# A nanobody against a SUEL-type lectin domain: design review

The binder covers a patch of the SUEL-type lectin domain-containing protein from Poeciliinae where two kinds of surface meet. Strands present a mostly nonpolar face of methionine, leucine, proline and phenylalanine, while a helix and a loop beside them offer arginine and glutamine. All structures and binding effects described here are predicted by computation, not measured in a laboratory.

Target sequence: SSPTIRSVVACEESMAGLVCAENEPITVISATYGRSDQTTCSNGIPDDQTKNTDCAMKTNLVVQRIRRCEGQFLCPVFVSSSVFGDPCVGTYKYLEVKYICECE

Starting nanobody: QVQLQESGGGSVQAGGSLRLSCVASGSTSGIVFYDWYRQAPGKQRELVAGIYKGGSTDYGDFVKGRFTISRDNAKNTVYLQMDSLKPEDTAVYYCAAPSLISRGIFAPYWGHGTQVTVSS

A model of the two together, with the target as the first chain:
């Protein structure tokens, strides 16, 4: 059967976790860091920090961190503009990763 | 709870070497990666090196073979051997150890940092 695409979203200053079962290594499909809507990771965040939804991080830095998850079963990723760079100062950002867990 | 303590920083002339150590204590069984980051004044923190519990390693592009990360599982210690140091390597170096604290949840743990100064 086709593997199910999994998704994880983690807010700025938190830890994203890619989690597969033993024997099902991680394959990353995509990763983005920034903000593309006003509601994700918005609880308790002032409106002026969530209104810019045209905020995208250059994916090379994000992919580099996510790419080391390839072939592993557990992969924590710290989400911080101090780690990835800041594509839009003043905007509260988040990481979204899509991945699959598949046997070889 | 994980505590991380860096050591081995100091001053060295360009071309020299330093070996950083990071000792982890507390509930260390959940640690999946040990990472070294660095931050120079006025600059963003950047990944230097990382080592997975199974031994796979990862390096920042600026390293270019000059640094080597390794670990001693018996001592809960990770090392960063830094050779061919350049003035641009001057920074505070931080150890990080994301740890699994429950199913699917990781807690980030950071050390306090150790200063590395490379003079020309």
């Amino acid at each position: 059967s086709s593997p199910t695409i999994r998704s994880v979203v983690a807010c700025e200053e938190s830890m994203a976790g890619l989690v597969c079962a033993e024997n099902e290594p991680i394959t990353v499909i995509s990763a983005t860091y920034g903000r593309s809507d006003q509601t994700t990771c918005s609880n308790g965040i002032p409106d002026d920090q969530t209104k810019n939804t045209d905020c995208a991080m250059k994916t090379n830095l994000v992919v580099q961190r996510i790419r080391r998850c390839e072939g592993q079963f557990l992969c924590p990723v710290f989400v911080s503009s101090s780690v990835f760079g800041d594509p839009c100062v003043g905007t509260y950002k988040y990481l979204e990763v899509k991945y699959i867990c598949e046997c070889e | 709870q994980v505590q991380l303590q860096e050591s081995g920083g100091g001053s060295v002339q360009a071309g020299g070497s330093l070996r950083l150590s990071c000792v982890a204590s507390g509930s260390t069984s959940g640690i999946v990666f040990y990472d070294w980051y660095r931050q120079a004044p006025g600059k963003q923190r950047e990944l230097v090196a990382g080592i997975y519990k199974g031994g796979s390693t990862d390096y920042g592009d600026f390293v270019k073979g000059r640094f080597t990360i390794s670990r001693d599982n018996a001592k809960n210690t990770v090392y960063l051997q830094m050779d061919s140091l350049k003035p641009e390597d001057t920074a505070v170096y931080y150890c990080a150890a994301p740890s699994l604290i429950s199913r699917g949840i990781f807690a980030p743990y950071w050390g306090h940092g150790t200063q590395v100064t490379v003079s020309s």

Numbering runs sequentially along each chain, without an antibody scheme. At the start, binder Val32 and Phe33 in CDR1, Pro98, Phe106 and Pro108 in CDR3, and framework Trp110 cover the strands. Binder Asp35 and Asp58 form salt bridges with target Arg68, and Tyr52 in CDR2 hydrogen-bonds to target Gln72. Every swap is made in the binder, and the starting design is the first running best.

## Phe106→Tyr

Phe106→Tyr, when compared with the running best, produces looser predicted binding. Binder Phe106 rests on target Gly17, Leu74 and Pro76, but the variant cannot be placed reliably, so its contacts are unknown. The added hydroxyl may be costly to bury against this nonpolar surface. Phe106 stays.

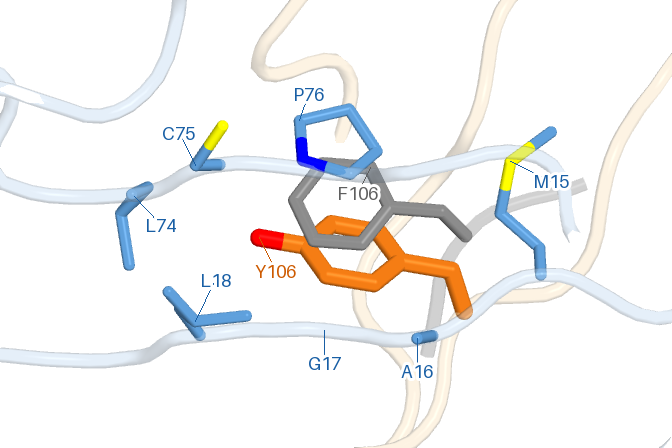
Phe106→Tyr near target Gly17, Leu74 and Pro76, with the old side chain gray, the new one orange and target residues blue. Here and below, any dashes link polar atoms that lie close in one sampled model; some don't hold up in repeat predictions, and the text doesn't count them.

## Ser56→Lys and Asp58→Ile

Where Ser56→Lys and Asp58→Ile are made, predicted affinity slips. Binder Ser56 only grazes target Gln72, while binder Asp58 pairs with target Arg68. The variant has no dependable bound model. Removing a negative charge and adding a positive one near an arginine is plausibly unfavorable, though neither swap can be blamed alone. Both are dropped.

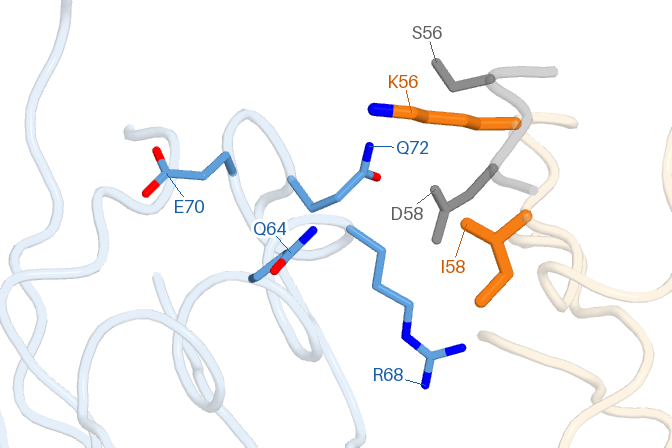
Ser56→Lys and Asp58→Ile beside target Gln64, Arg68, Glu70 and Gln72.

## Phe33→Trp, Ser56→Thr and Phe106→Met

Combining Phe33→Trp, Ser56→Thr and Phe106→Met is likely a wash. Binder Trp33 still lies against target Arg68 and Pro76, trading contact with Cys75 for a hydrogen bond to the Leu74 backbone. Binder Thr56, like serine, hardly reaches target Gln72. The flexible, nonpolar Met106 keeps the phenylalanine's partners and adds target Met15, through both packing and a backbone hydrogen bond. The new bonds bring no net gain, and the starting design stays.

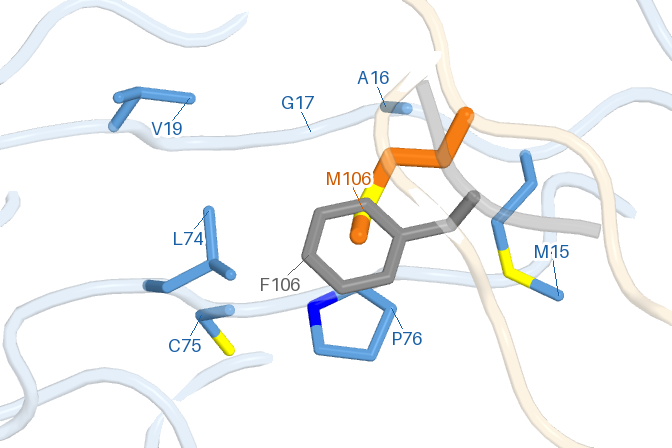
Phe106→Met among target Met15, Gly17, Leu74 and Pro76.

## Tyr59→Phe and Phe106→Leu

The sequence containing Tyr59→Phe and Phe106→Leu is predicted to bind more loosely. Binder Tyr59 has no lasting target contact, whereas Phe106 sits directly on the target's strands. Branched leucine may cover them less well than a flat ring or a pliable methionine, but the variant's placement is uncertain and the swaps are not separated. Neither is kept.

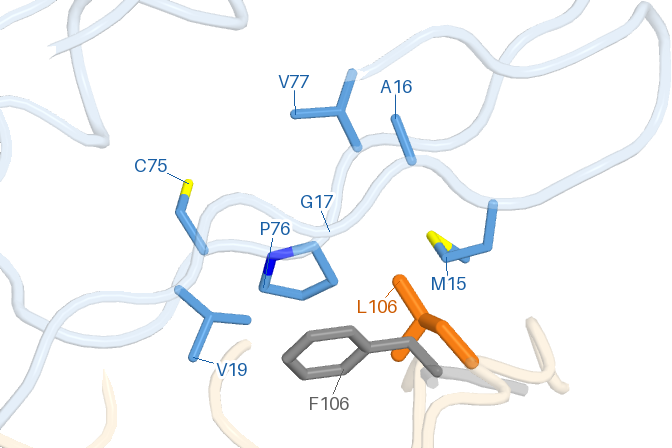
Phe106→Leu, overlaid on the earlier design's pose, near target Met15, Gly17 and Pro76.

## Pro98→Ser and Pro108→Leu

Pro98→Ser and Pro108→Leu, when compared with the running best, produce much tighter predicted binding. Binder Ser98 keeps target Pro76 but lets go of Met15, while binder Leu108 holds target Met15 and also reaches Phe78, both good partners for an aliphatic side chain.

The binder's framework joins in too: Tyr37 and Arg45 settle against target Ser82, and binder Leu47 makes a backbone-to-backbone hydrogen bond with it. Replacing two rigid prolines may let CDR3 adjust and the framework sit closer. The credit belongs to the pair, and this design becomes the running best.

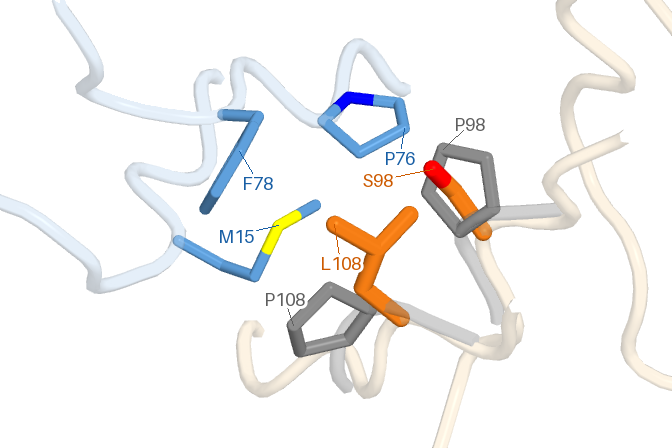
Pro98→Ser and Pro108→Leu with target Met15, Pro76 and Phe78.

## Asp35→Pro, Tyr52→Leu and Tyr59→Leu

Where Asp35→Pro, Tyr52→Leu and Tyr59→Leu are made, computed affinity falls sharply. Beforehand, these binder positions respectively form a salt bridge with target Arg68, lean on Gln72 and brush Arg67. No trustworthy complex emerges afterward. Proline cannot replace the charge and might distort the backbone, although its effect is not isolated. All three swaps are discarded.

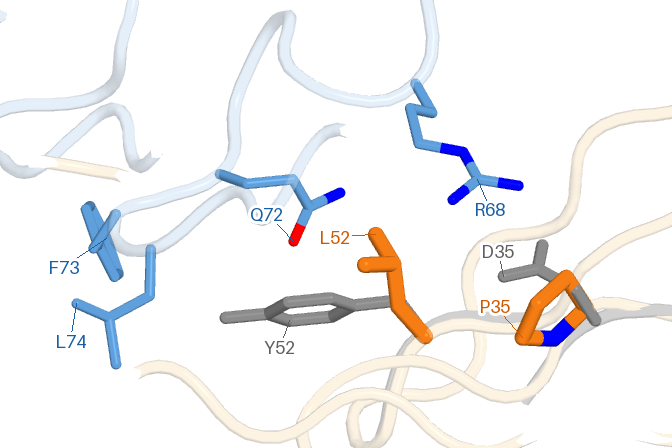
Tyr52→Leu and Asp35→Pro, overlaid on the earlier design's pose, near target Arg68, Gln72 and Leu74.

## Tyr52→Leu

Tyr52→Leu alone is likely neutral. Binder Leu52 touches target Arg68 as well as Gln72. Binder Phe33 gains target Met15, and binder Asp35 adds a salt bridge to target Arg65. In exchange, binder Ser56 loses its hydrogen bond to target Gln72, and binder Asp58 its packing against target Arg68. These shifts may cancel, and the swap is not adopted. Leu52 by itself does not account for the preceding design's large loss.

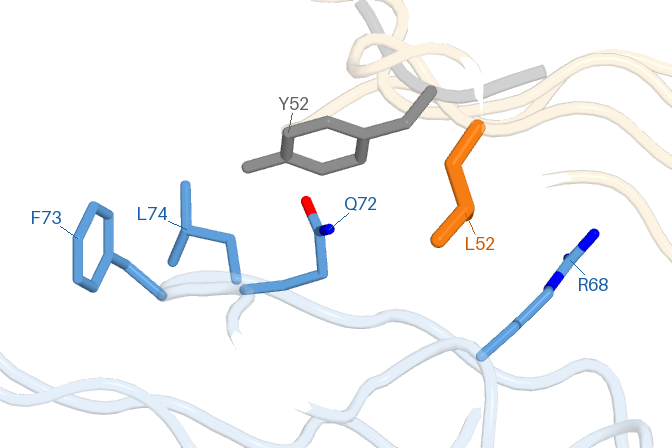
Tyr52→Leu beside target Arg68, Gln72, Phe73 and Leu74.

## Phe33→Thr

The sequence containing Phe33→Thr is expected to bind about as tightly as the running best. The smaller threonine still meets target Arg68 and Pro76, and binder Tyr52 now contacts target Leu74 and hydrogen-bonds to its backbone. The ring at position 33 therefore appears dispensable. The running best is unchanged.

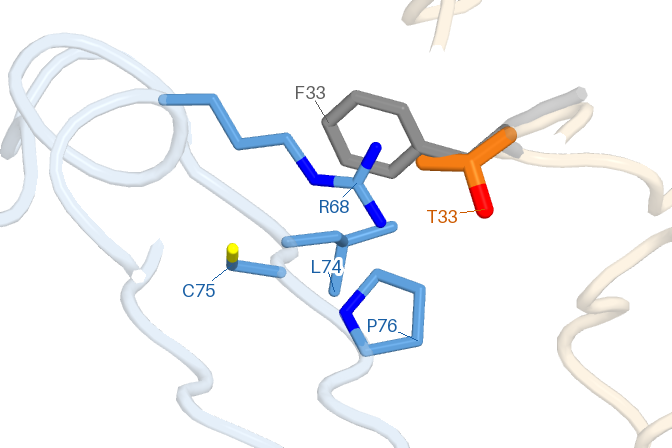
Phe33→Thr with target Arg68, Leu74, Cys75 and Pro76.

## Asp35→Tyr, Ser56→Leu and Asp58→Tyr

Asp35→Tyr, Ser56→Leu and Asp58→Tyr together produce far looser modelled binding. They remove both binder carboxylates that pair with target Arg68, along with the serine that hydrogen-bonds to target Gln72. The new contacts cannot be read with confidence. Bulky neutral rings probably leave the arginine without charge partners, but the individual costs are unknown. None goes forward.

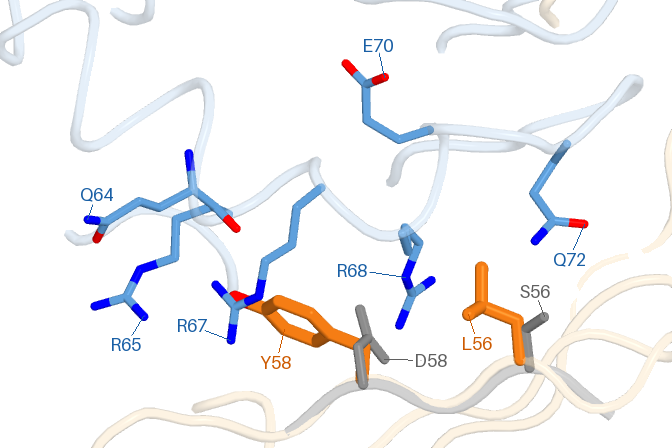
Asp58→Tyr and Ser56→Leu, overlaid on the earlier design's pose, near target Arg65, Arg68 and Gln72.

## Phe33→Trp

Where Phe33→Trp is made alone, predicted affinity slips. Tryptophan meets the same target residues as phenylalanine, Arg68 and Pro76. Elsewhere, binder Gln44 gains a hydrogen bond to target Ser81, and binder Leu100 reaches target Leu74. These contacts do not explain the loss. The earlier neutral design with Trp33 had other swaps and a different CDR3, so context may matter. Trp33 is dropped.

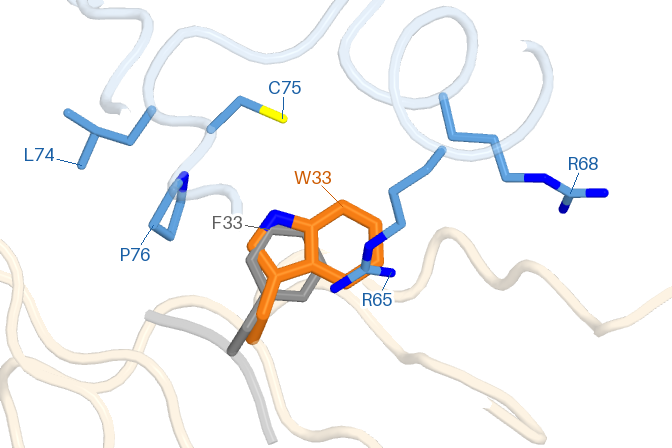
Phe33→Trp near target Arg65, Arg68, Leu74 and Pro76.

## Tyr52→Leu, Ser98→Ile and Ser99→Thr

Combining Tyr52→Leu, Ser98→Ile and Ser99→Thr is likely a setback. Binder Leu52 again adds target Arg68, Ile98 adds target Met15, and position 99 still makes no consistent contact. Binder Gln44 gains a hydrogen bond to target Ser81 as binder Ser56 loses its own to target Gln72. Since Leu52 alone is neutral, suspicion falls on the CDR3 swaps, both of which introduce branching close to the backbone. The running best stands.

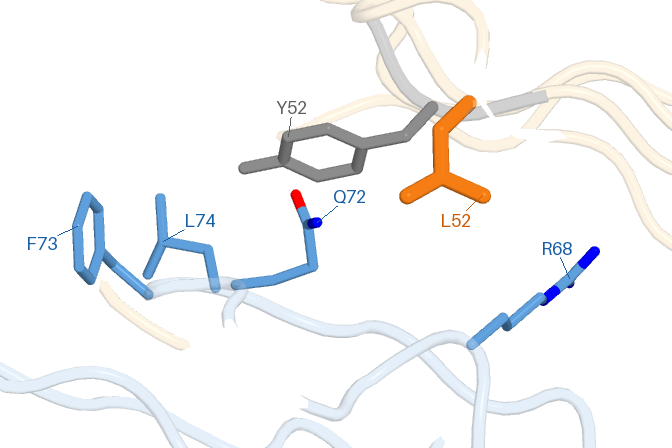
Tyr52→Leu with target Arg68, Gln72 and Leu74.

## Val32→Phe, Tyr52→Leu and Ser56→Val

The sequence containing Val32→Phe, Tyr52→Leu and Ser56→Val is predicted to bind more tightly. Binder Phe32 spans target Leu74 and Pro76, where valine reaches only Pro76. Binder Leu52 and Val56 both lie against target Arg68, whose long carbon stem can suit nonpolar neighbors, and position 56 gives up its hydrogen bond to target Gln72.

Elsewhere in the binder, Phe33 gains target Met15, Asp35 a salt bridge to target Arg65, and Gln44 a hydrogen bond to target Ser81. Binder Asp58 and Ser98 lose packing against target Arg68 and Pro76, respectively. Broader nonpolar coverage may explain the gain, but no single swap can claim it. All three enter the running best.

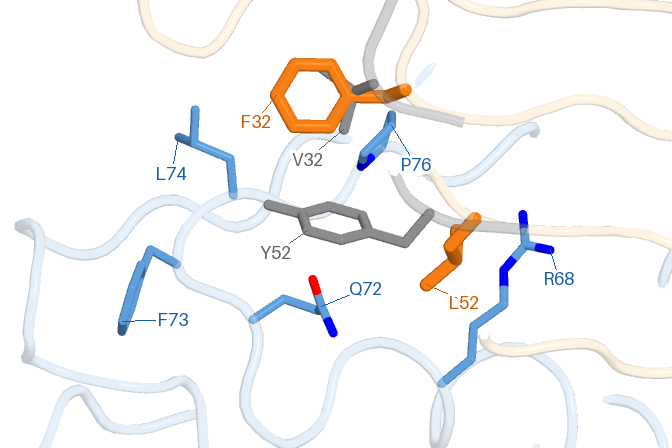
Tyr52→Leu and Val32→Phe beside target Arg68, Gln72, Leu74 and Pro76.

## Ser98→Ile

Ser98→Ile, when compared with the running best, produces looser predicted binding. Binder Ser98 only skims target Met15 and Pro76, and isoleucine engages both. However, binder Phe33 loses target Met15, and binder Val56 loses target Arg68. The branched side chain may make its own contacts at the expense of the wider fit, consistent with the earlier setback containing Ile98. Serine stays.

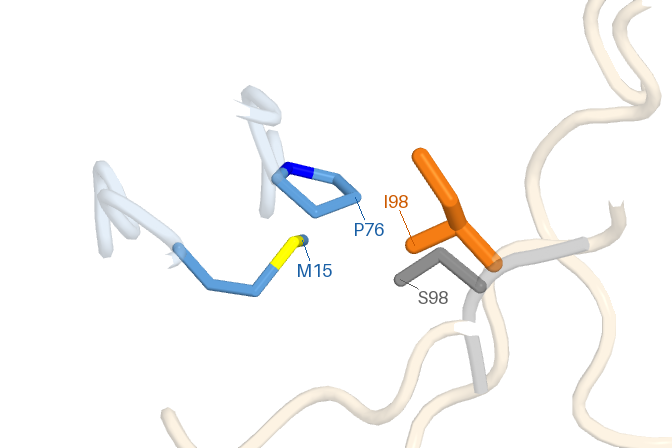
Ser98→Ile with target Met15 and Pro76.

## Arg103→Pro

Where Arg103→Pro is made, computed affinity is preserved. Binder Arg103 in CDR3 rests against target Val19, while proline finds no stable partner. That contact seems to contribute little on balance. With no gain from the swap, Arg103 remains.

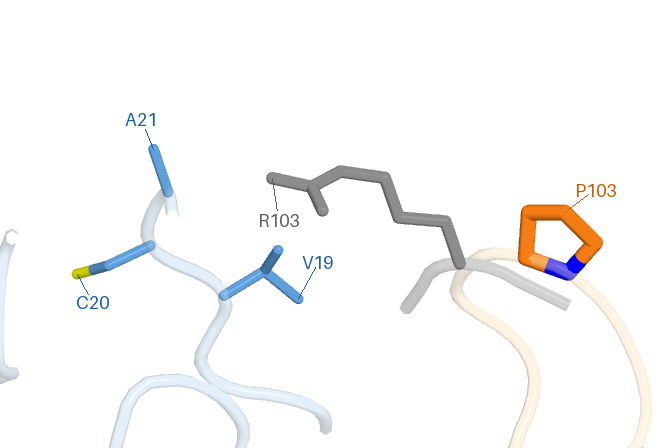
Arg103→Pro near target Val19, Cys20 and Ala21.

## Phe33→Gly

Phe33→Gly is likely an improvement. Binder Phe33 touches target Met15, Arg68 and Pro76, and glycine keeps none of these contacts. Its neighbors gain instead: binder Leu52 and Ser98 reach target Pro76, and binder Phe106 reaches target Cys75. Removing the side chain may let the surrounding loops close in. This fits the single swaps to threonine (neutral) and tryptophan (worse), although those are made on an earlier background. Gly33 joins the running best.

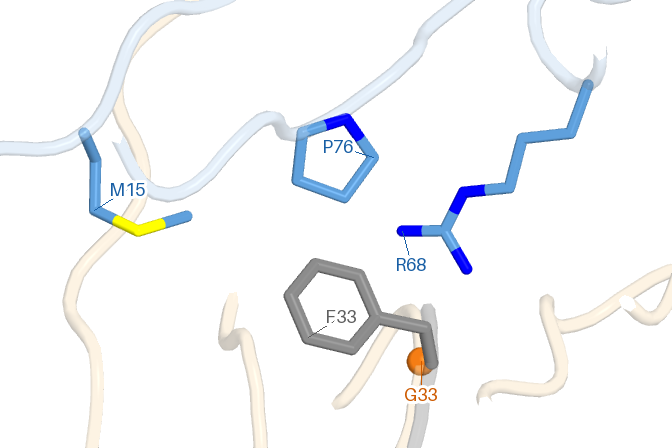
Phe33→Gly among target Met15, Arg68 and Pro76.

## Asp58→Leu and Leu108→Met

The sequence containing Asp58→Leu and Leu108→Met is predicted to bind with essentially unchanged tightness. Binder Leu58 lies against target Arg65 and Arg68, without aspartate's salt bridges to them or its contact with Gln64. Binder Met108 keeps target Met15 and Phe78. Target Arg65 loses its links to binder Asp35 and Leu47 but gains a salt bridge with binder Asp61, which may compensate. Neither swap is retained.

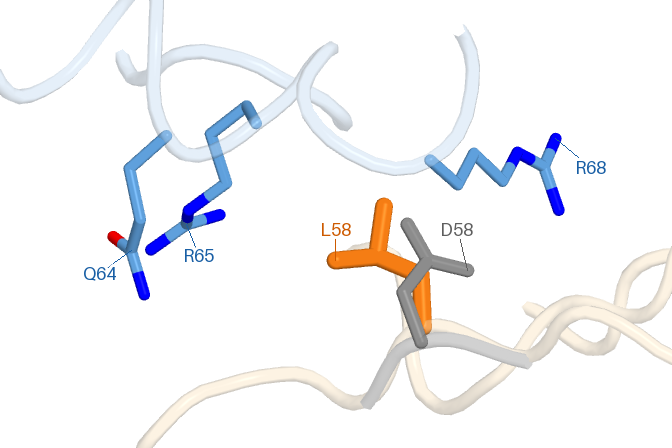
Asp58→Leu beside target Gln64, Arg65 and Arg68.

## Leu52→Gln and Phe106→Leu

Leu52→Gln and Phe106→Leu, when compared with the running best, produce much looser predicted binding. Binder Leu52 covers target Arg68, Gln72 and Pro76, and binder Phe106 covers target Met15, Gly17, Cys75 and Pro76. How the variant sits is unresolved. Making one side chain polar and shrinking the other may weaken the nonpolar cluster around that proline. Both designs with Leu106 lose ground, but neither isolates it. The pair is dropped.

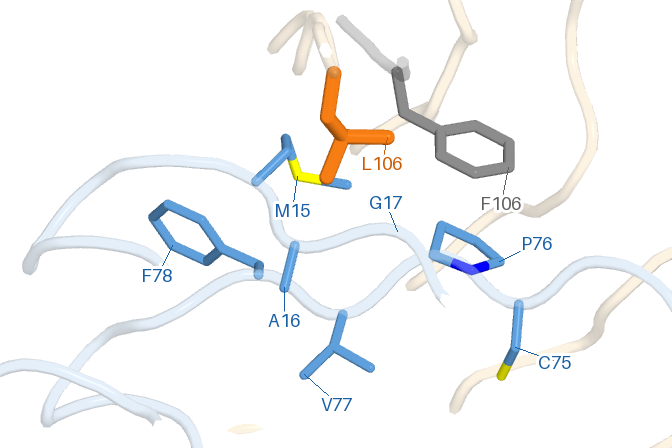
Phe106→Leu, overlaid on the earlier design's pose, near target Met15, Gly17, Cys75 and Pro76.

## Phe32→Ile

Where Phe32→Ile is made, modelled affinity holds steady. Isoleucine keeps target Pro76 but loses Leu74, while binder Phe106 trades target Cys75 for Val19. An aliphatic side chain appears to serve about as well as a ring here. Phe32 stays.

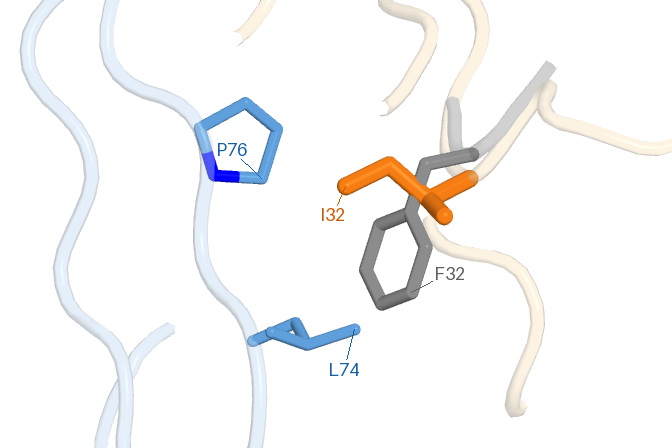
Phe32→Ile with target Leu74 and Pro76.

## The overall best design

The best design carries Val32→Phe, Phe33→Gly, Tyr52→Leu, Ser56→Val, Pro98→Ser and Pro108→Leu. It is predicted to bind far more tightly than the start, and its interface is modelled with confidence.

Final sequence: QVQLQESGGGSVQAGGSLRLSCVASGSTSGIFGYDWYRQAPGKQRELVAGILKGGVTDYGDFVKGRFTISRDNAKNTVYLQMDSLKPEDTAVYYCAASSLISRGIFALYWGHGTQVTVSS

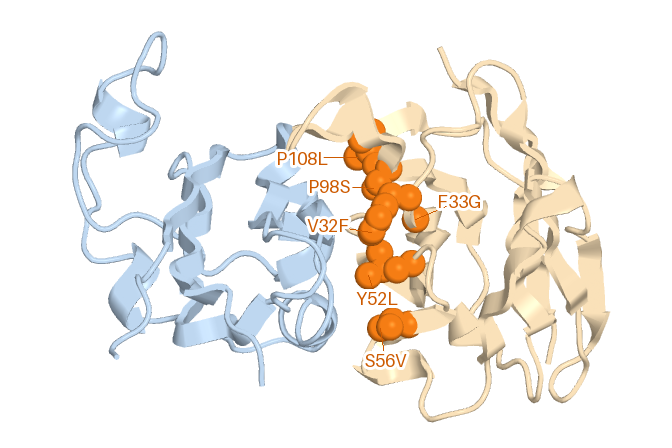
The whole final complex, with the target pale blue, the binder pale orange and side chains that differ from the start as orange spheres.

## What this target wants from a binder

The predictions favor nonpolar cover for the target's strands. Binder Phe106 lies over target Met15, Gly17, Cys75 and Pro76, with binder Leu108 and Trp110 against target Phe78. Binder position 32 accepts phenylalanine or isoleucine, and methionine appears tolerable at 106 and 108, though only tested alongside other swaps. Small residues, glycine at 33 and serine at 98, seem to leave room for the larger ones to settle.

Around target Arg65 and Arg68, the predictions favor acidic partners, binder Asp35 and Asp58, with nonpolar Leu52 and Val56 alongside. Asp58 may be replaceable when another acid steps in. Framework Tyr37, Gln44, Arg45 and Leu47 extend the interface over target Ser81 to Val83.

The single swaps argue against binder Tyr106, Trp33 and Ile98. The combined swaps, less conclusively, argue against replacing Asp35 or introducing Leu106, Gln52 or Lys56. On this surface the predictions favor side chains that fit together, even when a bulkier choice would make more contacts of its own.